Nanobody design against an acyl carrier protein from Rathayibacter

Target sequence: MMTSATEIFSALVGRAGELLAEKGEAWATEDVPTIHTSLRDLRLDSMEQVELISDLEVQFRVEIDDHRMREARTVGDVCNAIAGETKNSDPVREDF

Starting nanobody, numbered sequentially along the chain: EVQLVESGGGLVQAGGSLRLSCVASGITLINSLNAWYRQPPGNERDWVATIPKDNTYYADSVKGRFTVSRDNAKNTLYLQMNSLEPEDTATYYCWDNSANIWGQGTLVTVSS

In silico complex, binder last:
Amino acid sequence: MMTSATEIFSALVGRAGELLAEKGEAWATEDVPTIHTSLRDLRLDSMEQVELISDLEVQFRVEIDDHRMREARTVGDVCNAIAGETKNSDPVREDF
Amino acid sequence: EVQLVESGGGLVQAGGSLRLSCVASGITLINSLNAWYRQPPGNERDWVATIPKDNTYYADSVKGRFTVSRDNAKNTLYLQMNSLEPEDTATYYCWDNSANIWGQGTLVTVSS
């Protein structure tokens, strides 16, 4: 499977958006995520963040190192970690 | 190149129904999370509904009255609005997460 940086970003934002929607929430227009968005600003609690990461690991068939995950701060950091584990795509490079 | 175009807005009396469409080009909606938002006159843009793969989610103010759906063959997102109230008056926008783009909006005016 060939995995692009755009595909990883879309999956992350899509799953995060679904987790918000499950609790009746959504990002304001100005808060729609970019690769620079802090993971904390996704408005997911810690259990939801674990669920997000787990779901991405299943989707892309990767295991993100726990140490690297603890150091990740932005959406882009997670996308880059996934891209590095797939070895088939470029890192996330820019905003949409 | 990549574009979302809303249509179906207009003037409708309270209690009426209206169906909005959002046609995508340059992207395929089937693999995306899509949402409808609305901006009432003089207010901020508020969330209305989200459709990931098979599930649908709604803001409390529209539950039971609005239905979001997607026709993958037509690459089109829909919002069916029933039992419309004057408070539903707004410009309605569709959003696609994969390209992080918005449509231009379609105005819905609900008169009493």
């Amino acid at each position: 499977m060939m995995t692009s940086a755009t595909e990883i970003f879309s999956a992350l934002v899509g799953r995060a958006g679904e987790l918000l929607a499950e609790k009746g929430e959504a990002w304001a227009t100005e808060d729609v995520p970019t690769i620079h968005t802090s993971l904390r600003d996704l408005r997911l609690d810690s259990m939801e963040q674990v669920e997000l990461i787990s779901d991405l690991e299943v989707q892309f068939r990767v295991e993100i190192d726990d140490h690297r995950m603890r150091e990740a701060r932005t959406v882009g950091d997670v996308c880059n970690a996934i891209a590095g584990e797939t070895k088939n795509s470029d890192p996330v490079r820019e905003d949409f | 190149e990549v574009q979302l175009v809303e249509s179906g807005g207009g003037l409708v009396q309270a209690g009426g129904s209206l169906r909005l469409s959002c046609v995508a080009s340059g992207i395929t909606l089937i693999n995306s999370l899509n949402a409808w938002y609305r901006q009432p006159p003089g207010n901020e843009r508020d969330w209305v509904a989200t459709i990931p793969k098979d599930n649908t989610y709604y803001a409390d103010s529209v539950k039971g009255r609005f239905t979001v759906s997607r026709d993958n063959a037509k690459n089109t997102l829909y919002l069916q609005m029933n039992s419309l109230e004057p408070e539903d008056t707004a410009t309605y926008y569709c959003w696609d997460n994969s390209a992080n783009i918005w449509g231009q909006g379609t105005l819905v005016t609900v008169s009493s």

All structures and changes in binding described here are predictions, not measurements.

1. The candidate carries L33→T/W95→V/N100→M. Binder L33, in CDR1, lies against target helix residues G14, G17 and E18. In CDR3, W95 meets target loop residues W27 and V32, and N100 grazes V32 and P33. The change is computed to be unfavorable, and the starting design remains the running best. No reliable binding position emerges. Shrinking both L33 and W95 may remove too much nonpolar surface.

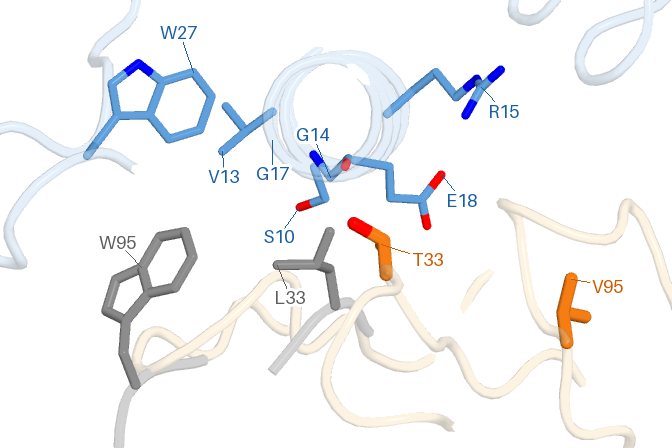
L33→T and W95→V near target G14, G17, E18 and W27, with old side chains gray, new ones orange and target residues blue. Here and below, any dashes link polar atoms that lie close in one sampled model; some don't hold up in repeat predictions, and the text doesn't count them.

2. L33→Y/P52→F alters the binder's L33, beside target G14, G17 and E18, and P52 in CDR2, which touches E18. This pair is computed to be favorable and becomes the running best. Y33 covers target G14 and G17, while F52 reaches G14, R15 and E18. Binder N55 gains a hydrogen bond to target E18 and Y37 a contact with T29, though T50 leaves A21. Glycines leave the helix surface open, which probably lets flat rings lie close, but neither mutation is tested alone.

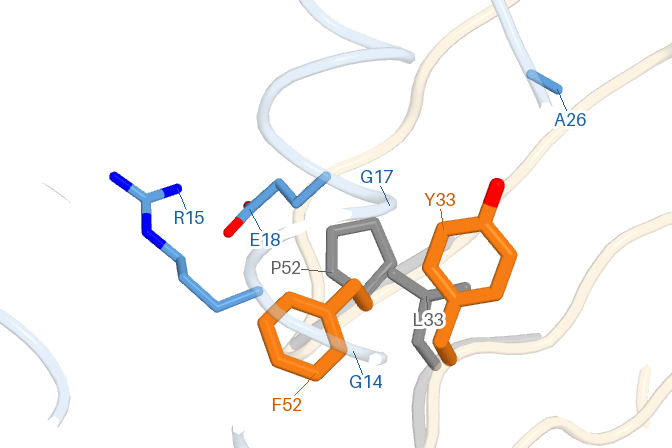
L33→Y and P52→F beside target G14, R15, G17 and E18.

3. W95→M/S98→A changes CDR3, where W95 now rests on target V32 and S98 only brushes S10. The result is computed to be strongly favorable, and both mutations are carried forward. M95 keeps the V32 contact, and A98 settles against target F9 and S10. Binder N97 gains a hydrogen bond to the target's V13 backbone, while Y37 loses T29. Alanine plausibly suits the phenylalanine ring better than a hydroxyl does, and flexible methionine may help the loop settle.

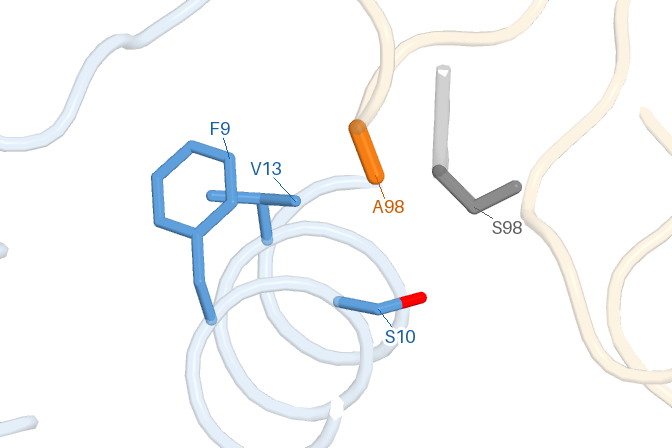
S98→A beside target F9, S10 and V13.

4. In Y33→R/N55→R/M95→F, the outgoing Y33 covers target G14 and G17, N55 hydrogen-bonds to E18, and M95 touches V32. Against the running best, this is computed to be strongly unfavorable. The model cannot place the binder with confidence. Although arginine could pair with glutamate, it may be a poor substitute for a ring on the glycine patch, and F95 could also contribute.

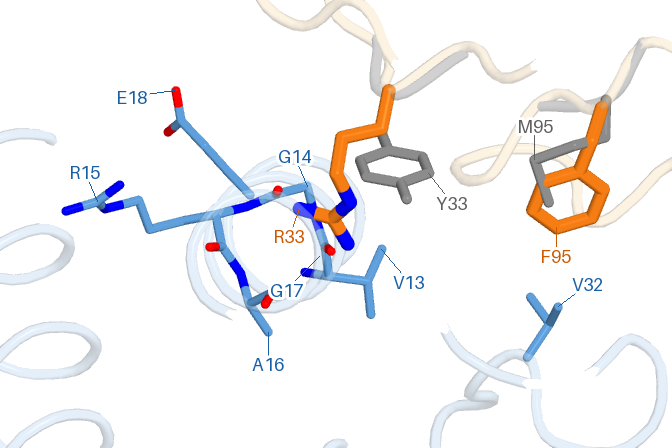
Y33→R and M95→F, overlaid on the earlier design's pose, near target G14, G17, E18 and V32.

5. F52→I/A98→S replaces the binder's ring at target G14, R15 and E18, and its methyl group at F9 and S10. The effect is computed to be very unfavorable. I52 touches target G14, G17 and E18 but misses R15, and S98 keeps only S10. Binder Y33 gains target V13 and W27, but W47 loses G24 and E25, and Y57 loses E22. The binder appears to shift, perhaps because the R15 and F9 contacts helped hold it in place.

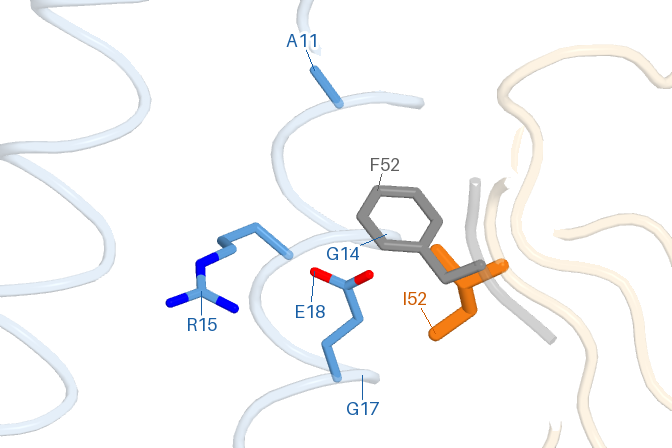
F52→I beside target G14, R15, G17 and E18.

6. The mutations are F52→L/N97→L. Binder F52 spans target G14, R15 and E18, while N97 touches V13 and hydrogen-bonds to its backbone. Together they are computed to be strongly unfavorable. L52 retains G14 and E18 but not R15. L97 trades the hydrogen bond for nonpolar contact with target V13, W27 and V32, and binder A98 slips off F9. As with isoleucine, losing the ring at 52 is a plausible cause.

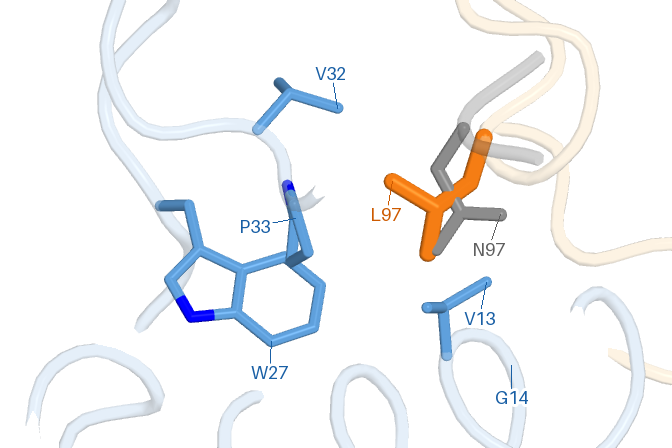
N97→L among target V13, W27 and V32.

7. F52→M/Y57→R changes two CDR2 aromatics. F52 lies over target G14, R15 and E18, and Y57 hydrogen-bonds to E18 while resting along E18, A21 and E22. The candidate is computed to be much less favorable than the running best. Its placement on the target is uncertain. Flexible chains probably cannot reproduce the broad contact of the rings, even with a positive charge offered to the glutamates.

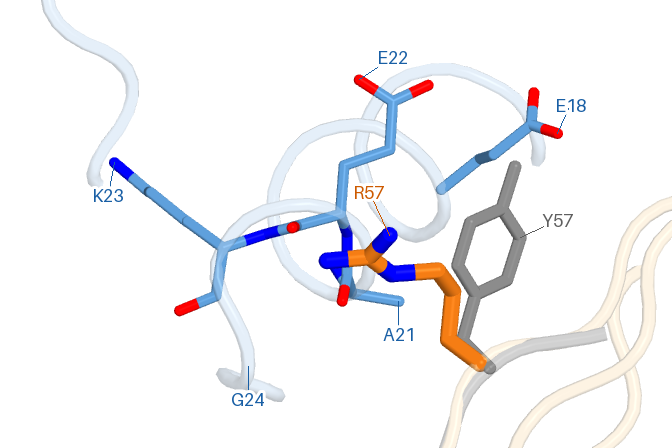
Y57→R, overlaid on the earlier design's pose, near target E18, A21 and E22.

8. S32→E/N100→S involves binder S32, a CDR1 residue with no consistent target contact, and N100, which touches target V32. The pair is computed to be unfavorable. E32 only skims target S10, S100 gives up V32 for a faint touch on P33, and binder A98 loses F9. The shorter side chain at 100 may support CDR3 less well, with little gained from the glutamate.

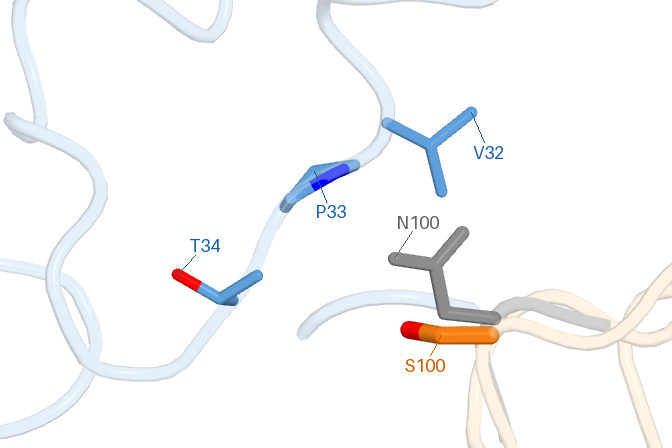
N100→S near target V32, P33 and T34.

9. T50→K/F52→Y/N55→Y falls within CDR2. In the running best, T50 touches target A21, F52 covers G14, R15 and E18, and N55 hydrogen-bonds to E18. This combination is computed to be highly unfavorable, and no dependable complex is predicted. Lysine may be too long for the space beside A21, or tyrosine too bulky to preserve the hydrogen bond from 55.

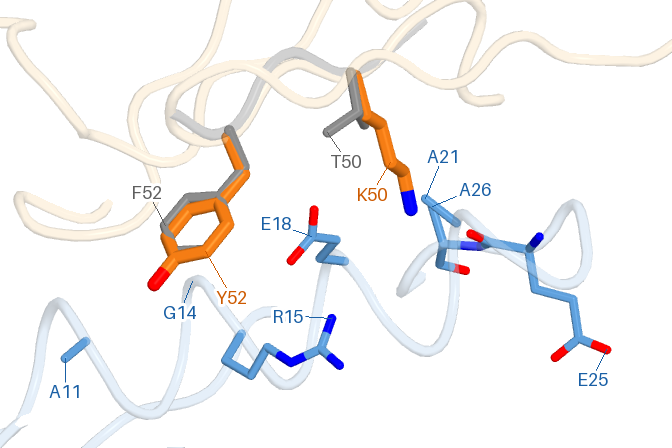
F52→Y and T50→K, overlaid on the earlier design's pose, near target G14, R15, E18 and A21.

10. S32→Y/Y57→K mutates binder S32, which has no stable partner, and Y57, which hydrogen-bonds to target E18 and also meets A21 and E22. The outcome is computed to be strongly unfavorable. The binder finds no well-defined position. As in candidate 7, a positive charge may not make up for the ring and hydroxyl at 57, although the added bulk at 32 could matter too.

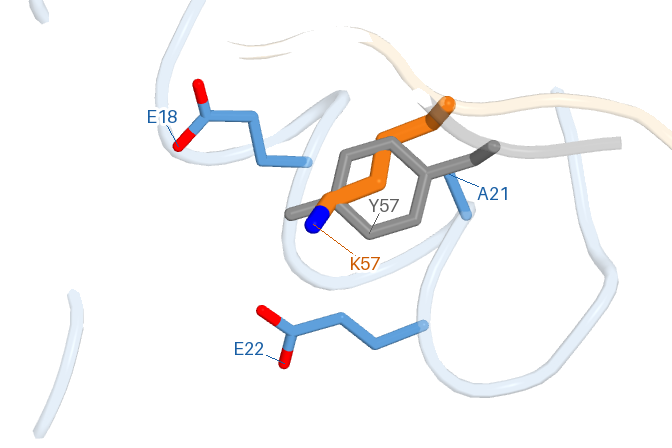
Y57→K beside target E18, A21 and E22.

11. Y33→L/N97→Y exchanges the binder's ring over target G14 and G17, and the asparagine hydrogen-bonded to the V13 backbone. These mutations are computed to be unfavorable. L33 contacts target V13, G14 and G17, and Y97 reaches V13, W27 and V32 without the hydrogen bond. Binder F52 loses target R15, and A98 loses F9. The new contacts seem to come at the cost of the fit along the helix.

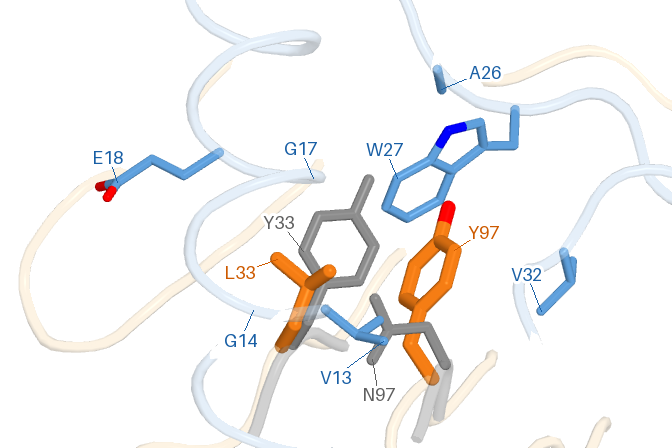
Y33→L and N97→Y among target V13, G14, G17, W27 and V32.

12. The candidate is Y33→F/F52→Y/N100→K. Binder Y33 sits over target G14 and G17, F52 over G14, R15 and E18, and N100 against V32. The set is computed to be very unfavorable, with no trustworthy binding geometry. The ring changes are conservative, and the earlier contacts do not explain so large a drop. Lysine beside nonpolar V32, or the loss of the Y33 hydroxyl, may play a part.

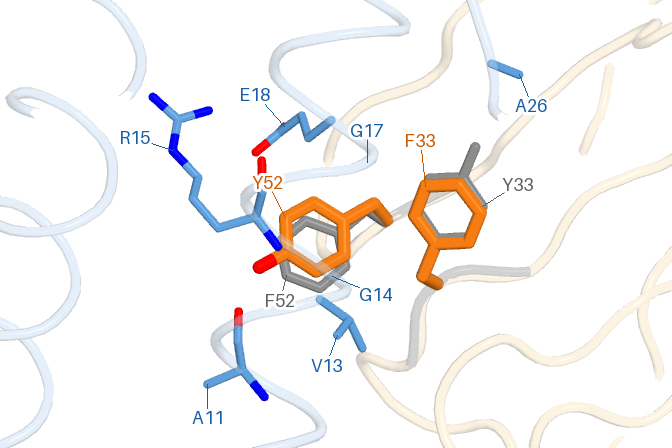
F52→Y and Y33→F, overlaid on the earlier design's pose, near target G14, R15, G17 and E18.

13. Y33→N/F52→N/Y57→T puts small polar residues in place of the binder rings that follow the target helix from G14 to E22. The change is computed to be strongly unfavorable. The model settles on no clear arrangement of the two proteins, probably because these short side chains cover too little of the helix.

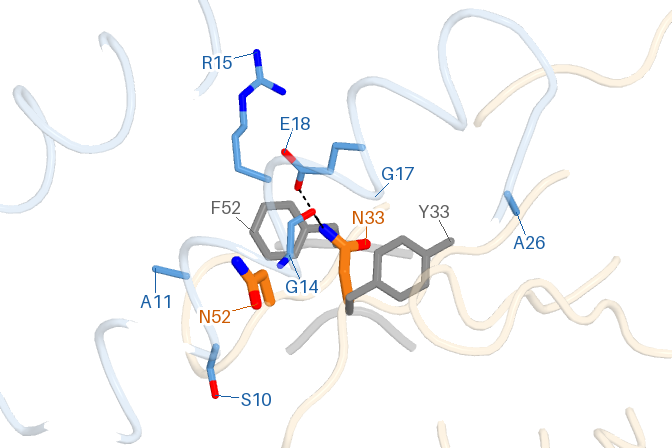
Y33→N and F52→N near target G14, R15, G17 and E18.

14. Y33→L/K53→R changes binder Y33, over target G14 and G17, and K53 in CDR2, which grazes target Q59. It is computed to be far less favorable than the running best, and the docking is uncertain. Leucine at 33 gave a defined complex in the starting design and candidate 11, so its smaller surface is unlikely to be the whole explanation. The faint contact at 53 offers no clear reason either.

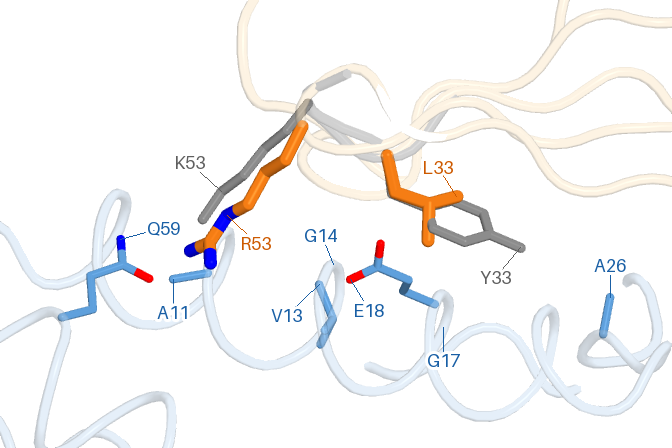
Y33→L and K53→R, overlaid on the earlier design's pose, near target G14, G17 and Q59.

15. F52→Y/K53→Y/N97→L changes binder F52 at target G14, R15 and E18, K53 at the edge of Q59, and N97, hydrogen-bonded to the V13 backbone. The combination is computed to be favorable and becomes the running best. Y52 keeps the ring's contacts and adds a hydrogen bond to the R15 backbone, while Y53 still only grazes Q59. L97 loses the hydrogen bond but contacts target V13, W27 and V32, and binder M95 leaves V32. The added bond and nonpolar contact probably help. However, Y52 appeared in candidates 9 and 12, and L97 in candidate 6, so their value seems to depend on the accompanying mutations.

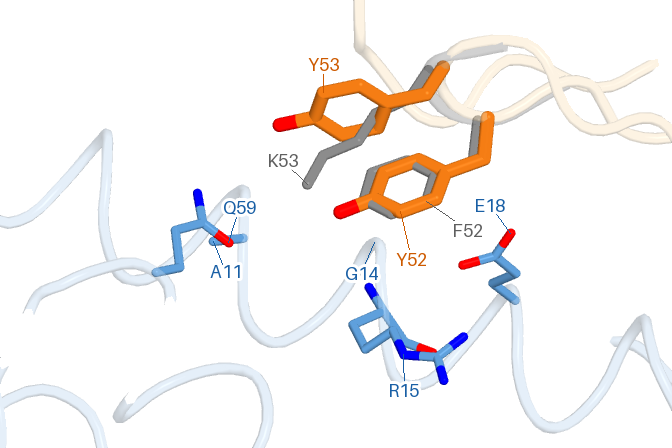
F52→Y and K53→Y near target G14, R15, E18 and Q59.

16. Y52→D/L97→N/A98→S replaces binder Y52, which covers target G14, R15 and E18 and bonds to the R15 backbone, L97 at V13, W27 and V32, and A98 at F9 and S10. Relative to the new running best, this is computed to be strongly unfavorable. No convincing complex results. Nonpolar surface is lost in both CDR2 and CDR3, and aspartate may be repelled by target E18.

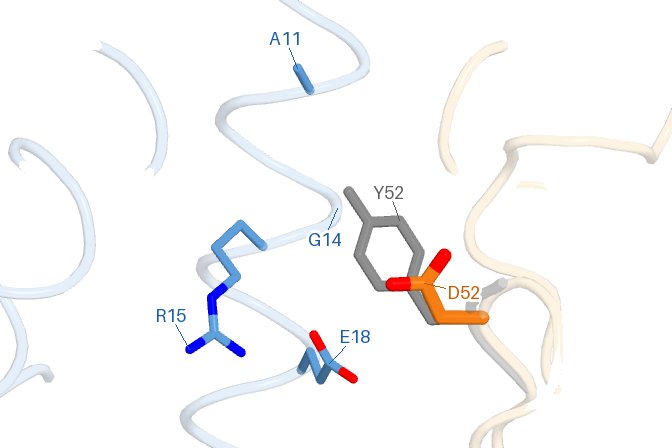
Y52→D, overlaid on the earlier design's pose, near target G14, R15 and E18.

17. Y52→S/Y57→P alters the binder tyrosines that hydrogen-bond to the target's R15 backbone and to E18, and that together extend from G14 to E22. The pair is computed to be highly unfavorable, leaving the binder's position unresolved. Serine is probably too short to do the work of Y52, and proline offers no hydrogen-bond donor and may distort the binder's backbone.

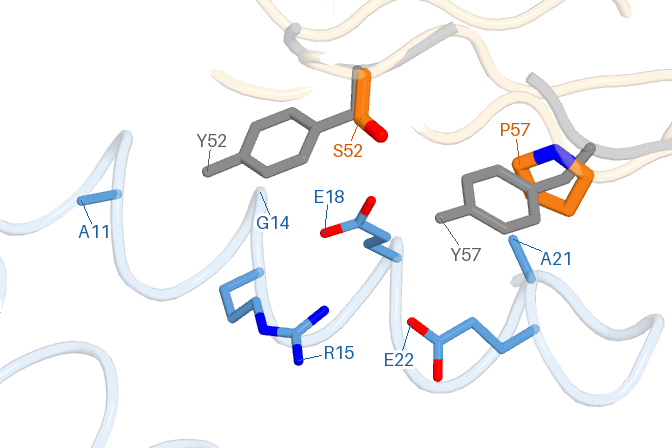
Y57→P and Y52→S, overlaid on the earlier design's pose, near target R15, E18, A21 and E22.

The best design overall is candidate 15, which carries L33→Y/P52→Y/K53→Y/W95→M/N97→L/S98→A. It is computed to be far more favorable than the start, with a confidently modelled interface.

Final sequence: EVQLVESGGGLVQAGGSLRLSCVASGITLINSYNAWYRQPPGNERDWVATIYYDNTYYADSVKGRFTVSRDNAKNTLYLQMNSLEPEDTATYYCMDLAANIWGQGTLVTVSS

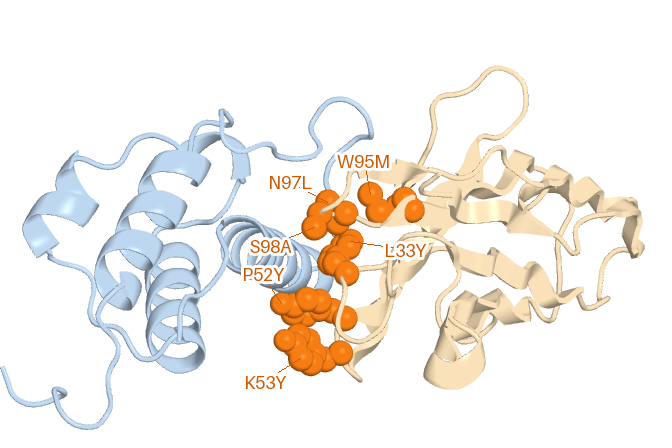
The whole final complex, with the target pale blue, the binder pale orange and the side chains that differ from the start as orange spheres.

Against this target, the predictions favor aromatic side chains along the helix from G14 to E22. Binder Y33 covers the glycines, phenylalanine or tyrosine at 52 reaches R15, and Y57 lies along A21 and E22 while joining N55 in hydrogen-bonding to E18. In CDR3 they favor alanine at 98 against target F9 and, in the final combination, leucine at 97 against V13, W27 and V32. M95 and Y53 are retained without a clear contact role. The unmutated framework holds the target loop, with binder W47 on A21 and G24 to A26, Y37 bonded to the W27 backbone, and Y37, R45 and W102 on T29.

The predictions argue against nonaromatic replacements at binder positions 33, 52 and 57, and against mutations that cost the contact with target F9 or R15. Lysine or arginine near the target's glutamates appears only in unfavorable candidates. Every candidate changes several residues, so these preferences are inferred from combinations.